# Shaping a minibinder for an MntA family antitoxin

How can a small protein cover greasy side chains when acidic ones lie right beside them? Nonpolar groups benefit from being shielded from water, but a carboxylate that loses its water needs a polar partner in return. This is the problem posed by our site on the MntA family adenylyltransferase antitoxin, from a type VII toxin-antitoxin system of Desulfallas sp. Bu1-1.

Target sequence: MARTAHTPGLINIEPFIPALLKYFANNNDITAAYLYGSYGTGAQTPLSDVDLGILLTQGVKRTLIKQMEIESDIAGICRNDDINVLILNDGPVLLQFKVISTGRLLYERDPHTVNNFQEIFYPRSIF

Starting binder, 74 residues: QLLDLDLRGNYQKFRLKNGRLAFAVRRRDDDDDDDADVVVFLVNPDGSVIIRPVPLPVDENGRFSRADVERALQ

A target helix presents nonpolar L64, I65 and M68 alongside acidic E69, E71 and D73, and the binder meets it with strands and loops. Every structure and outcome here is a model's prediction rather than an experimental finding. Each trial alters the running best, initially the starting binder, and every substitution is in the binder.

## Trial 1: L21→K

Could L21→K boost binding to the target? No, it is predicted to reduce binding sharply.

The binder's L21, on strand 2, rests against target S72. With lysine there, the complex cannot be modelled reliably. A charge may be unwelcome in place of this nonpolar side chain, but no dependable contacts show why. The starting binder stays.

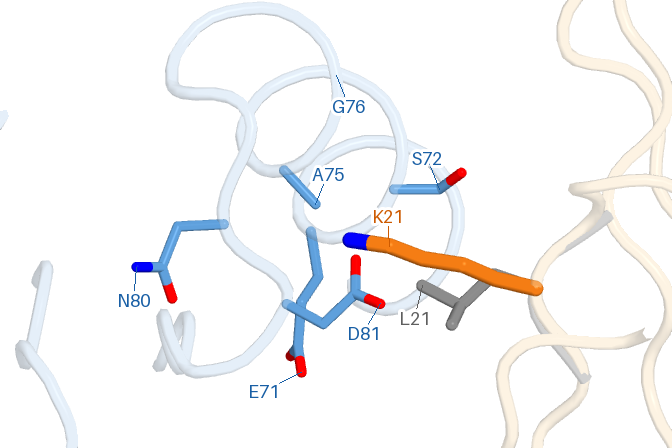
L21→K laid onto the earlier pose near target E71, S72 and D81, with the old side chain gray, the new one orange and target residues blue. The close-ups each come from a single predicted structure, whose polar contacts are dashed; the text counts only contacts that most of the models share.

## Trial 2: L7→A, R8→N and I51→V

How does the variant with L7→A, R8→N and I51→V compare with the running best? It outperforms it in predicted affinity and takes its place.

In the binder's opening loop, L7 only grazed the target. A7 makes a backbone-to-backbone hydrogen bond with target R62 and nestles against R62, T63 and I87. Binder R8 lay against target L86 and L95, whereas N8 hydrogen-bonds to target Q67 and the I87 backbone. Binder L5 also gains a backbone bond to target L64, while position 51, on strand 4, still just brushes target I65. Smaller side chains may let the loop settle closer, though no single substitution can be credited.

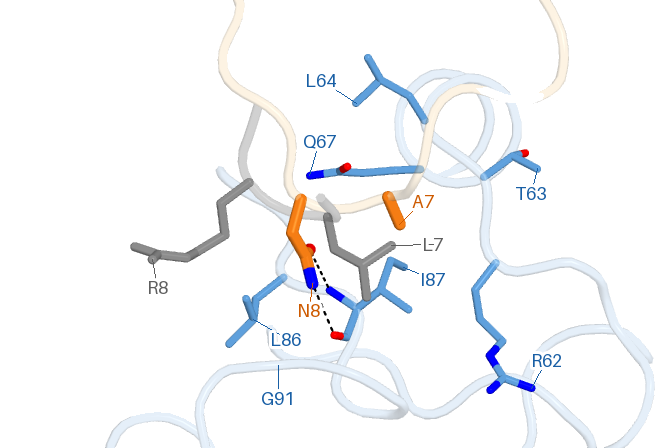
L7→A and R8→N beside target R62, T63, Q67 and I87.

## Trial 3: N8→L

Is the N8→L variant predicted to bind more strongly? No, it appears to bind more weakly.

Leucine is close to asparagine in size but lacks its amide. It leans on target L64, giving up the bonds to target Q67 and I87, and binder L5 and A7 lose their backbone bonds too. This suggests that N8 holds the loop in place, and it is retained.

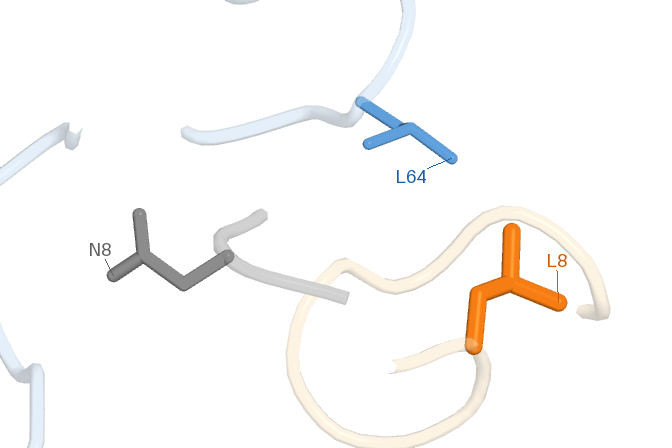
N8→L near target L64, with the old binder laid onto the new pose.

## Trial 4: D6→N, L21→M and F41→H

Do D6→N, L21→M and F41→H reduce how well the binder holds on? Yes, the modelled hold is reduced, so none is kept.

Loop position 6 loses its faint contacts, and position 21 trades target S72 for D81. On strand 3, F41 covered target I65 and M68, but the more polar histidine reaches only M68. The binder shifts and its L5 leaves target L64. Poorer nonpolar coverage is a plausible cause, but the substitutions cannot be judged separately.

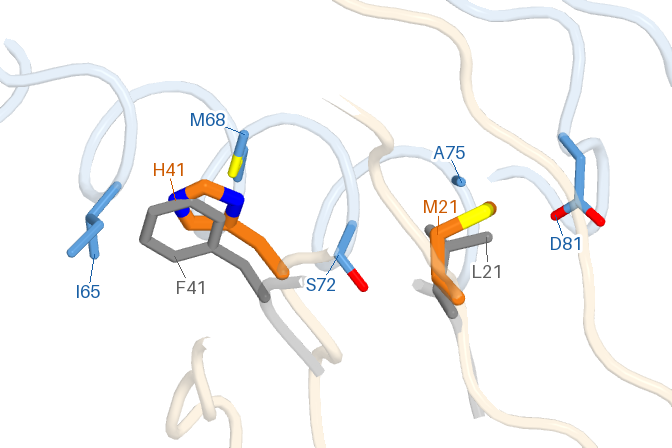
F41→H and L21→M with target I65, M68, S72 and D81.

## Trial 5: K13→E, F41→I and V43→P

Does binding rise after K13→E, F41→I and V43→P? No, predicted binding falls steeply, and the running best stands.

Binder K13, on strand 1, forms a salt bridge with target E71 and hydrogen-bonds to the target backbone at D81 and I83. The variant has no trustworthy bound structure. Glutamate could repel this acidic patch, isoleucine could cover less than the ring of F41, and proline could distort strand 3 where V43 meets target S72.

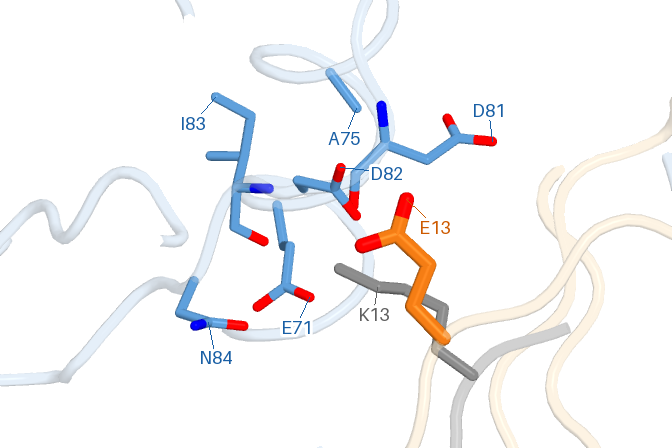
K13→E laid onto the earlier pose near target E71, D81 and I83.

## Trial 6: G9→T and V38→A

Might the variant with G9→T and V38→A bind more poorly? No, it is expected to bind better, and both substitutions carry forward.

Loop residue G9 hardly reached target L64 and Q67. Threonine supplies a side chain that sits against that leucine, and neighboring binder N8 gains a further hydrogen bond to target Q67. Position 38, on strand 3, has no lasting target contact either way. The contacts point toward T9, though an indirect effect of A38 remains possible.

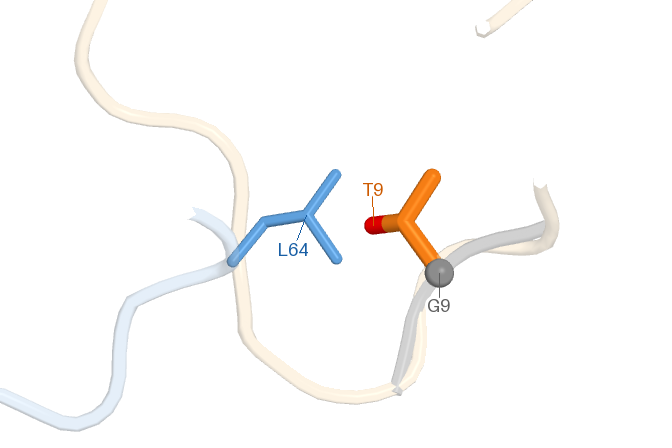
G9→T next to target L64.

## Trial 7: D6→S

Could D6→S strengthen the interaction? No, predicted binding stays level.

Aspartate and serine both merely skim target R62, T63 and L64. Despite the nearby arginine, the negative charge seems to contribute little. The running best keeps D6.

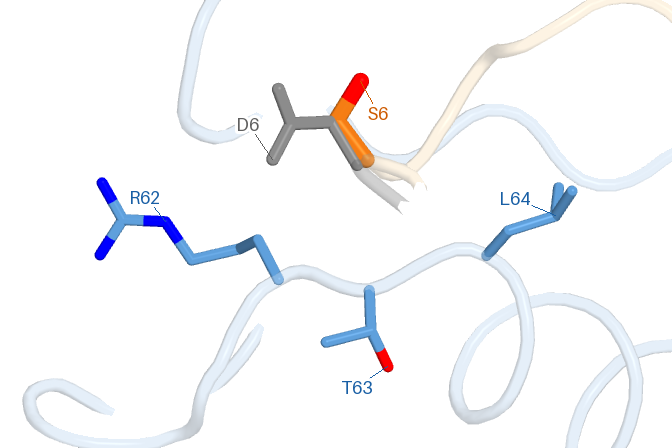
D6→S beside target R62, T63 and L64.

## Trial 8: V49→K

Where does the V49→K variant stand against the running best? It comes out ahead in computed affinity and becomes the new running best.

On strand 4, V49 lay against target E69. Lysine preserves that contact and adds a salt bridge to target D73. Its hydrocarbon stem and charged tip probably suit this acidic stretch of helix. Elsewhere, binder F23 gains contact with target E71 and S72, while binder L21 leaves that serine.

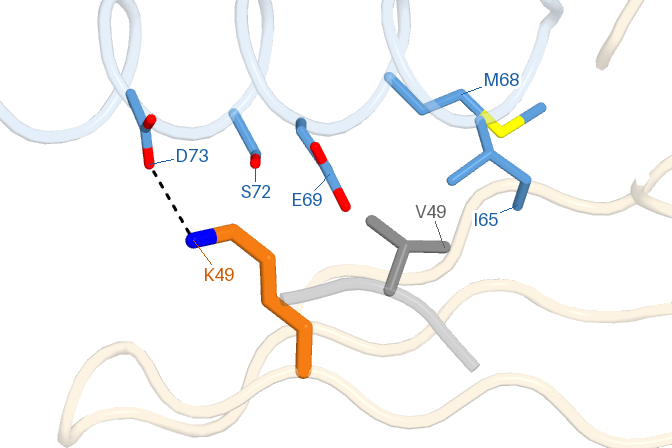
V49→K with target E69, S72 and D73.

## Trial 9: L3→F, R15→K and V43→I

Is the variant with L3→F, R15→K and V43→I predicted to bind more strongly? No, it appears to bind far more weakly and is set aside.

Binder R15, on strand 1, forms a salt bridge with target D81, which the shorter lysine scarcely reaches. Loop position 3 still grazes target I65. Position 43 still meets target S72, although binder F23 no longer does. The lost bridge is a reasonable suspect, since equal charge does not guarantee equal reach, but it is not tested alone.

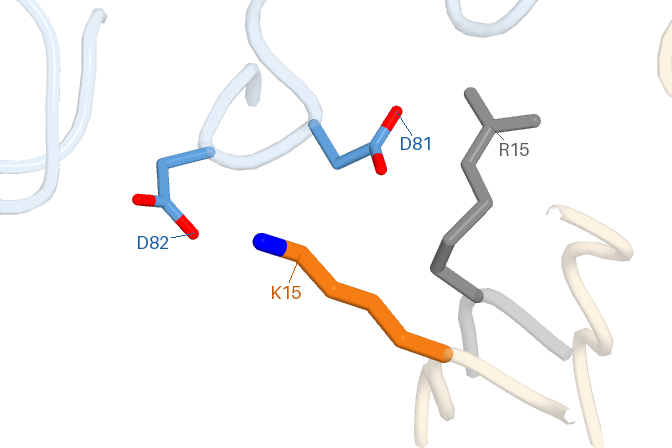
R15→K near target D81 and D82.

## Trial 10: D6→G and P45→A

Do D6→G and P45→A loosen the binder's hold? No, the predicted hold is essentially unaffected.

Glycine brushes the same target residues as D6, and loop position 45 makes no stable contact before or after. Binder V43 and V51 lose contact with target S72 and I65, respectively, at no evident cost. Neither substitution is adopted.

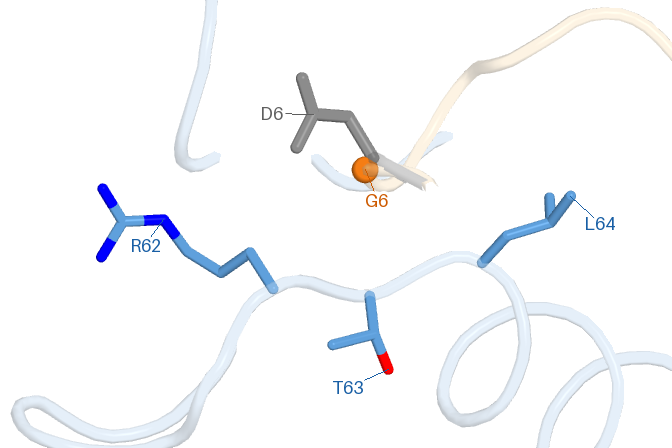
D6→G near target R62, T63 and L64.

## Trial 11: A7→T, V43→H and V51→I

Does binding increase with A7→T, V43→H and V51→I? No, computed binding stays flat, leaving the running best unchanged.

T7 gains a hydrogen bond to target D90 but lacks alanine's backbone bond to target R62. H43 keeps valine's contact with target S72, adds a hydrogen bond to it and touches target D73. I51, like valine, rests on target I65. Gains and losses may cancel, so new hydrogen bonds need not mean a better design.

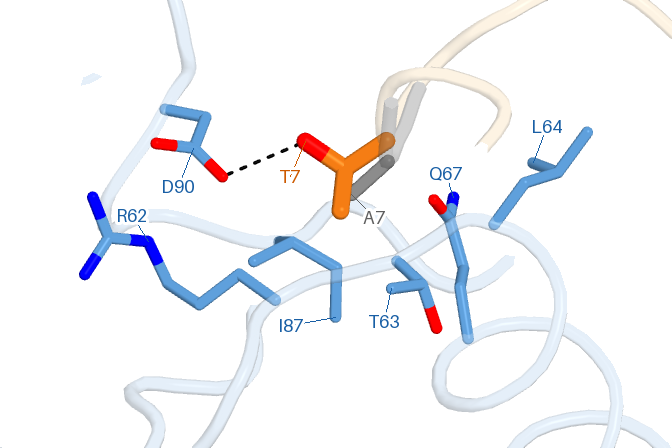
A7→T among target R62, T63, I87 and D90.

## Trial 12: Y11→L

Might the Y11→L variant bind less well? Yes, poorer binding is expected, so Y11 stays.

This loop tyrosine lies against target M68 and hydrogen-bonds to target E71. Leucine keeps only the nonpolar contact. The binder moves, and its L5 and A7 lose their backbone bonds, although its L3 picks one up. Tyrosine probably fits because its ring and hydroxyl serve both kinds of chemistry on the helix.

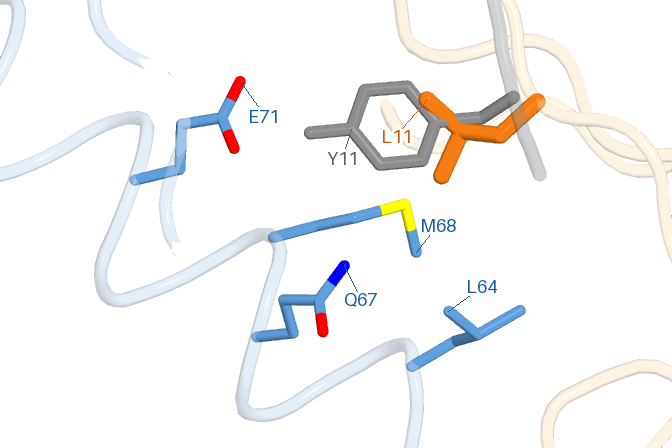
Y11→L facing target L64, Q67, M68 and E71.

## Trial 13: D6→G

Could D6→G on its own boost binding? No, binding is predicted to remain about level.

The light contact with target R62, T63 and L64 persists without a side chain. As with serine, this suggests that the loop depends little on the aspartate. The running best is unchanged.

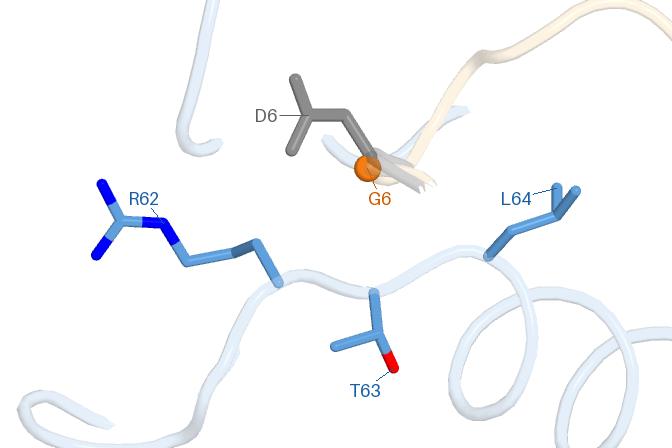
D6→G alongside target R62, T63 and L64.

## Trial 14: D6→E, Y11→W and F41→W

How does the variant with D6→E, Y11→W and F41→W measure up to the running best? It falls far short in predicted affinity and is dropped.

Position 6 remains marginal. W11 spreads over target L64, Q67 and M68 but lacks tyrosine's bond to target E71. W41 retains target M68 and E69, yet both it and binder V51 lose target I65. The larger rings may fit poorly, though their separate effects are unknown.

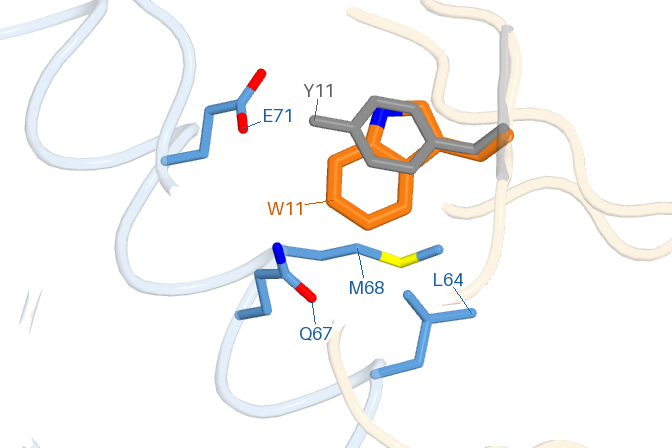
Y11→W with target L64, Q67, M68 and E71.

## Trial 15: N8→P

Is stronger binding predicted for N8→P? No, it appears weaker, and N8 remains.

Proline has neither a side-chain amide nor a backbone NH, and the bonds to target Q67 and I87 vanish. The binder shifts, again losing the backbone bonds of its L5 and A7. The resemblance to the leucine trial supports an anchoring role for asparagine.

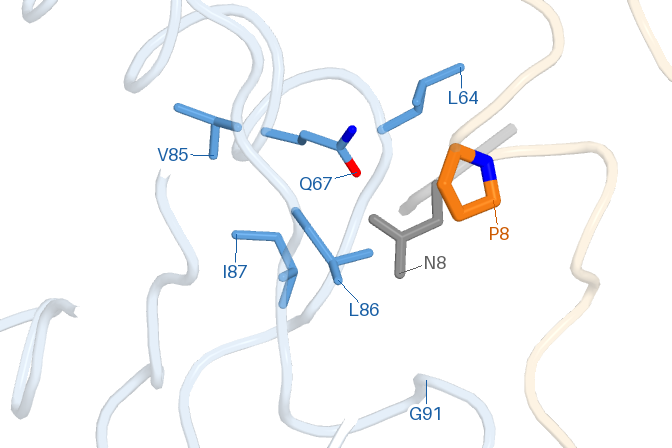
N8→P near target Q67, L86 and I87.

## Trial 16: D6→S, V43→R and V51→S

Do D6→S, V43→R and V51→S weaken the hold on the target? Yes, the modelled hold is greatly reduced, and none carries forward.

Where V43 simply touched target S72, arginine adds hydrogen bonds to target S72 and the E69 backbone, plus a salt bridge to target D73. Meanwhile, S51 gives up valine's contact with target I65. Since D6→S alone is neutral, suspicion falls on the other substitutions. Lost nonpolar contact, or the cost of confining arginine, may outweigh the new bonds.

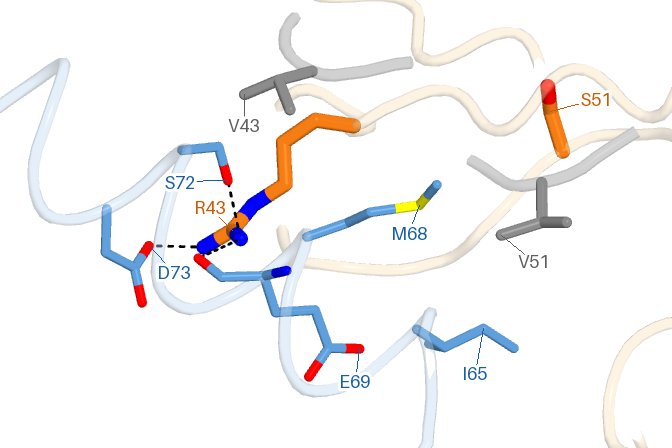
V43→R and V51→S with target I65, E69, S72 and D73.

## Trial 17: L2→M, A7→T and K13→N

Does binding go up after L2→M, A7→T and K13→N? No, predicted binding drops sharply, so the running best stays.

N13 hydrogen-bonds to target E71 but loses lysine's salt bridge and its bonds to the target backbone. The binder repositions, with loop residue M2 off target I65 and T7 off target R62, T63 and I87. A7→T was tolerated in another combination, which hints at the missing lysine without ruling out the others.

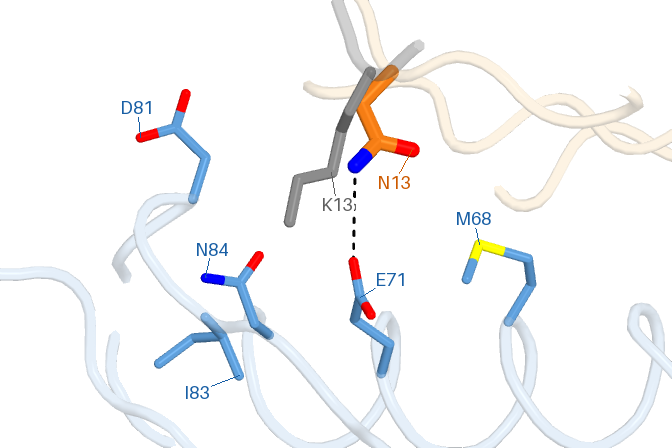
K13→N beside target E71, D81 and I83.

## Trial 18: L5→V, N8→E and F41→Y

Might the variant with L5→V, N8→E and F41→Y bind more poorly? Yes, weaker binding is expected, and it is not kept.

In a shifted pose, V5 meets target R62 and T63 instead of L64. E8 keeps none of asparagine's contacts, and binder A7 loses its bond to target R62. Y41 covers the same target residues as F41, so the trouble probably lies in the loop.

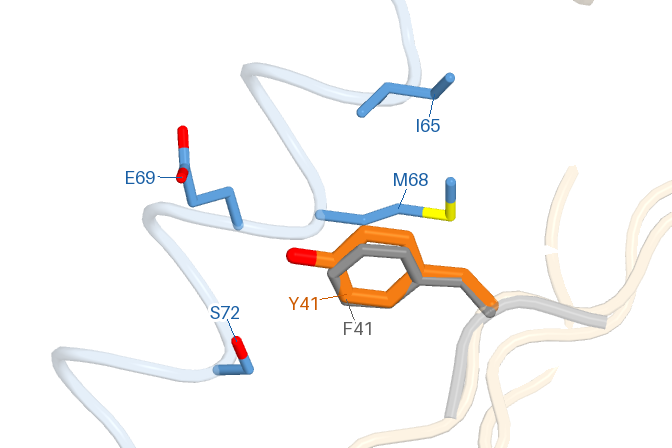
F41→Y over target I65, M68 and E69.

## The resulting design

The overall best is the design from trial 8, carrying L7→A, R8→N, G9→T, V38→A, V49→K and I51→V. It is predicted to bind far better than the starting binder, and its interface is modelled with confidence.

Final sequence: QLLDLDANTNYQKFRLKNGRLAFAVRRRDDDDDDDADAVVFLVNPDGSKIVRPVPLPVDENGRFSRADVERALQ

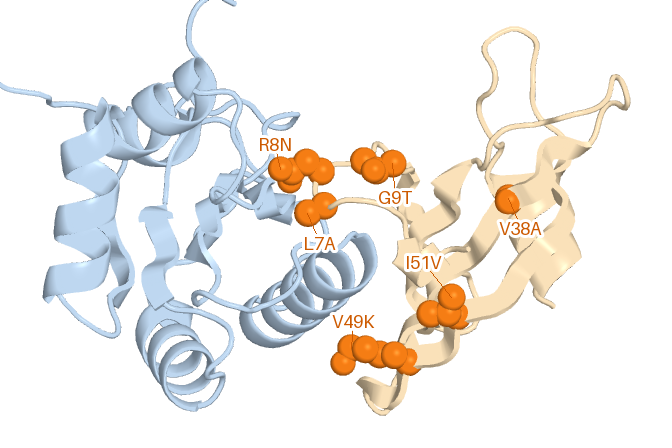
The whole final complex, with the target pale blue, the binder pale orange and side chains that differ from the start as orange spheres.

## What this target wants from a binder

The predictions favor a close-fitting loop, with binder L5 and a small A7 bonding to the target backbone, N8 linking target Q67 and I87, and T9 against target L64. Every variant that replaces N8 fares worse, whereas position 6 tolerates serine or glycine.

Along the helix, they favor binder Y11 spanning target M68 and E71, with nonpolar cover from binder F23, F41 and valine or isoleucine at 51. The acidic residues appear to want positive partners of suitable reach: binder K13 for target E71, binder R15 for target D81 and binder K49 for target D73.

Positive charge is not favored everywhere, and the predictions argue against lysine at binder position 21. Less certainly, because these come only in combinations, they discourage replacing K13 or R15, tryptophan at 11 and 41, proline or arginine at 43, and serine at 51.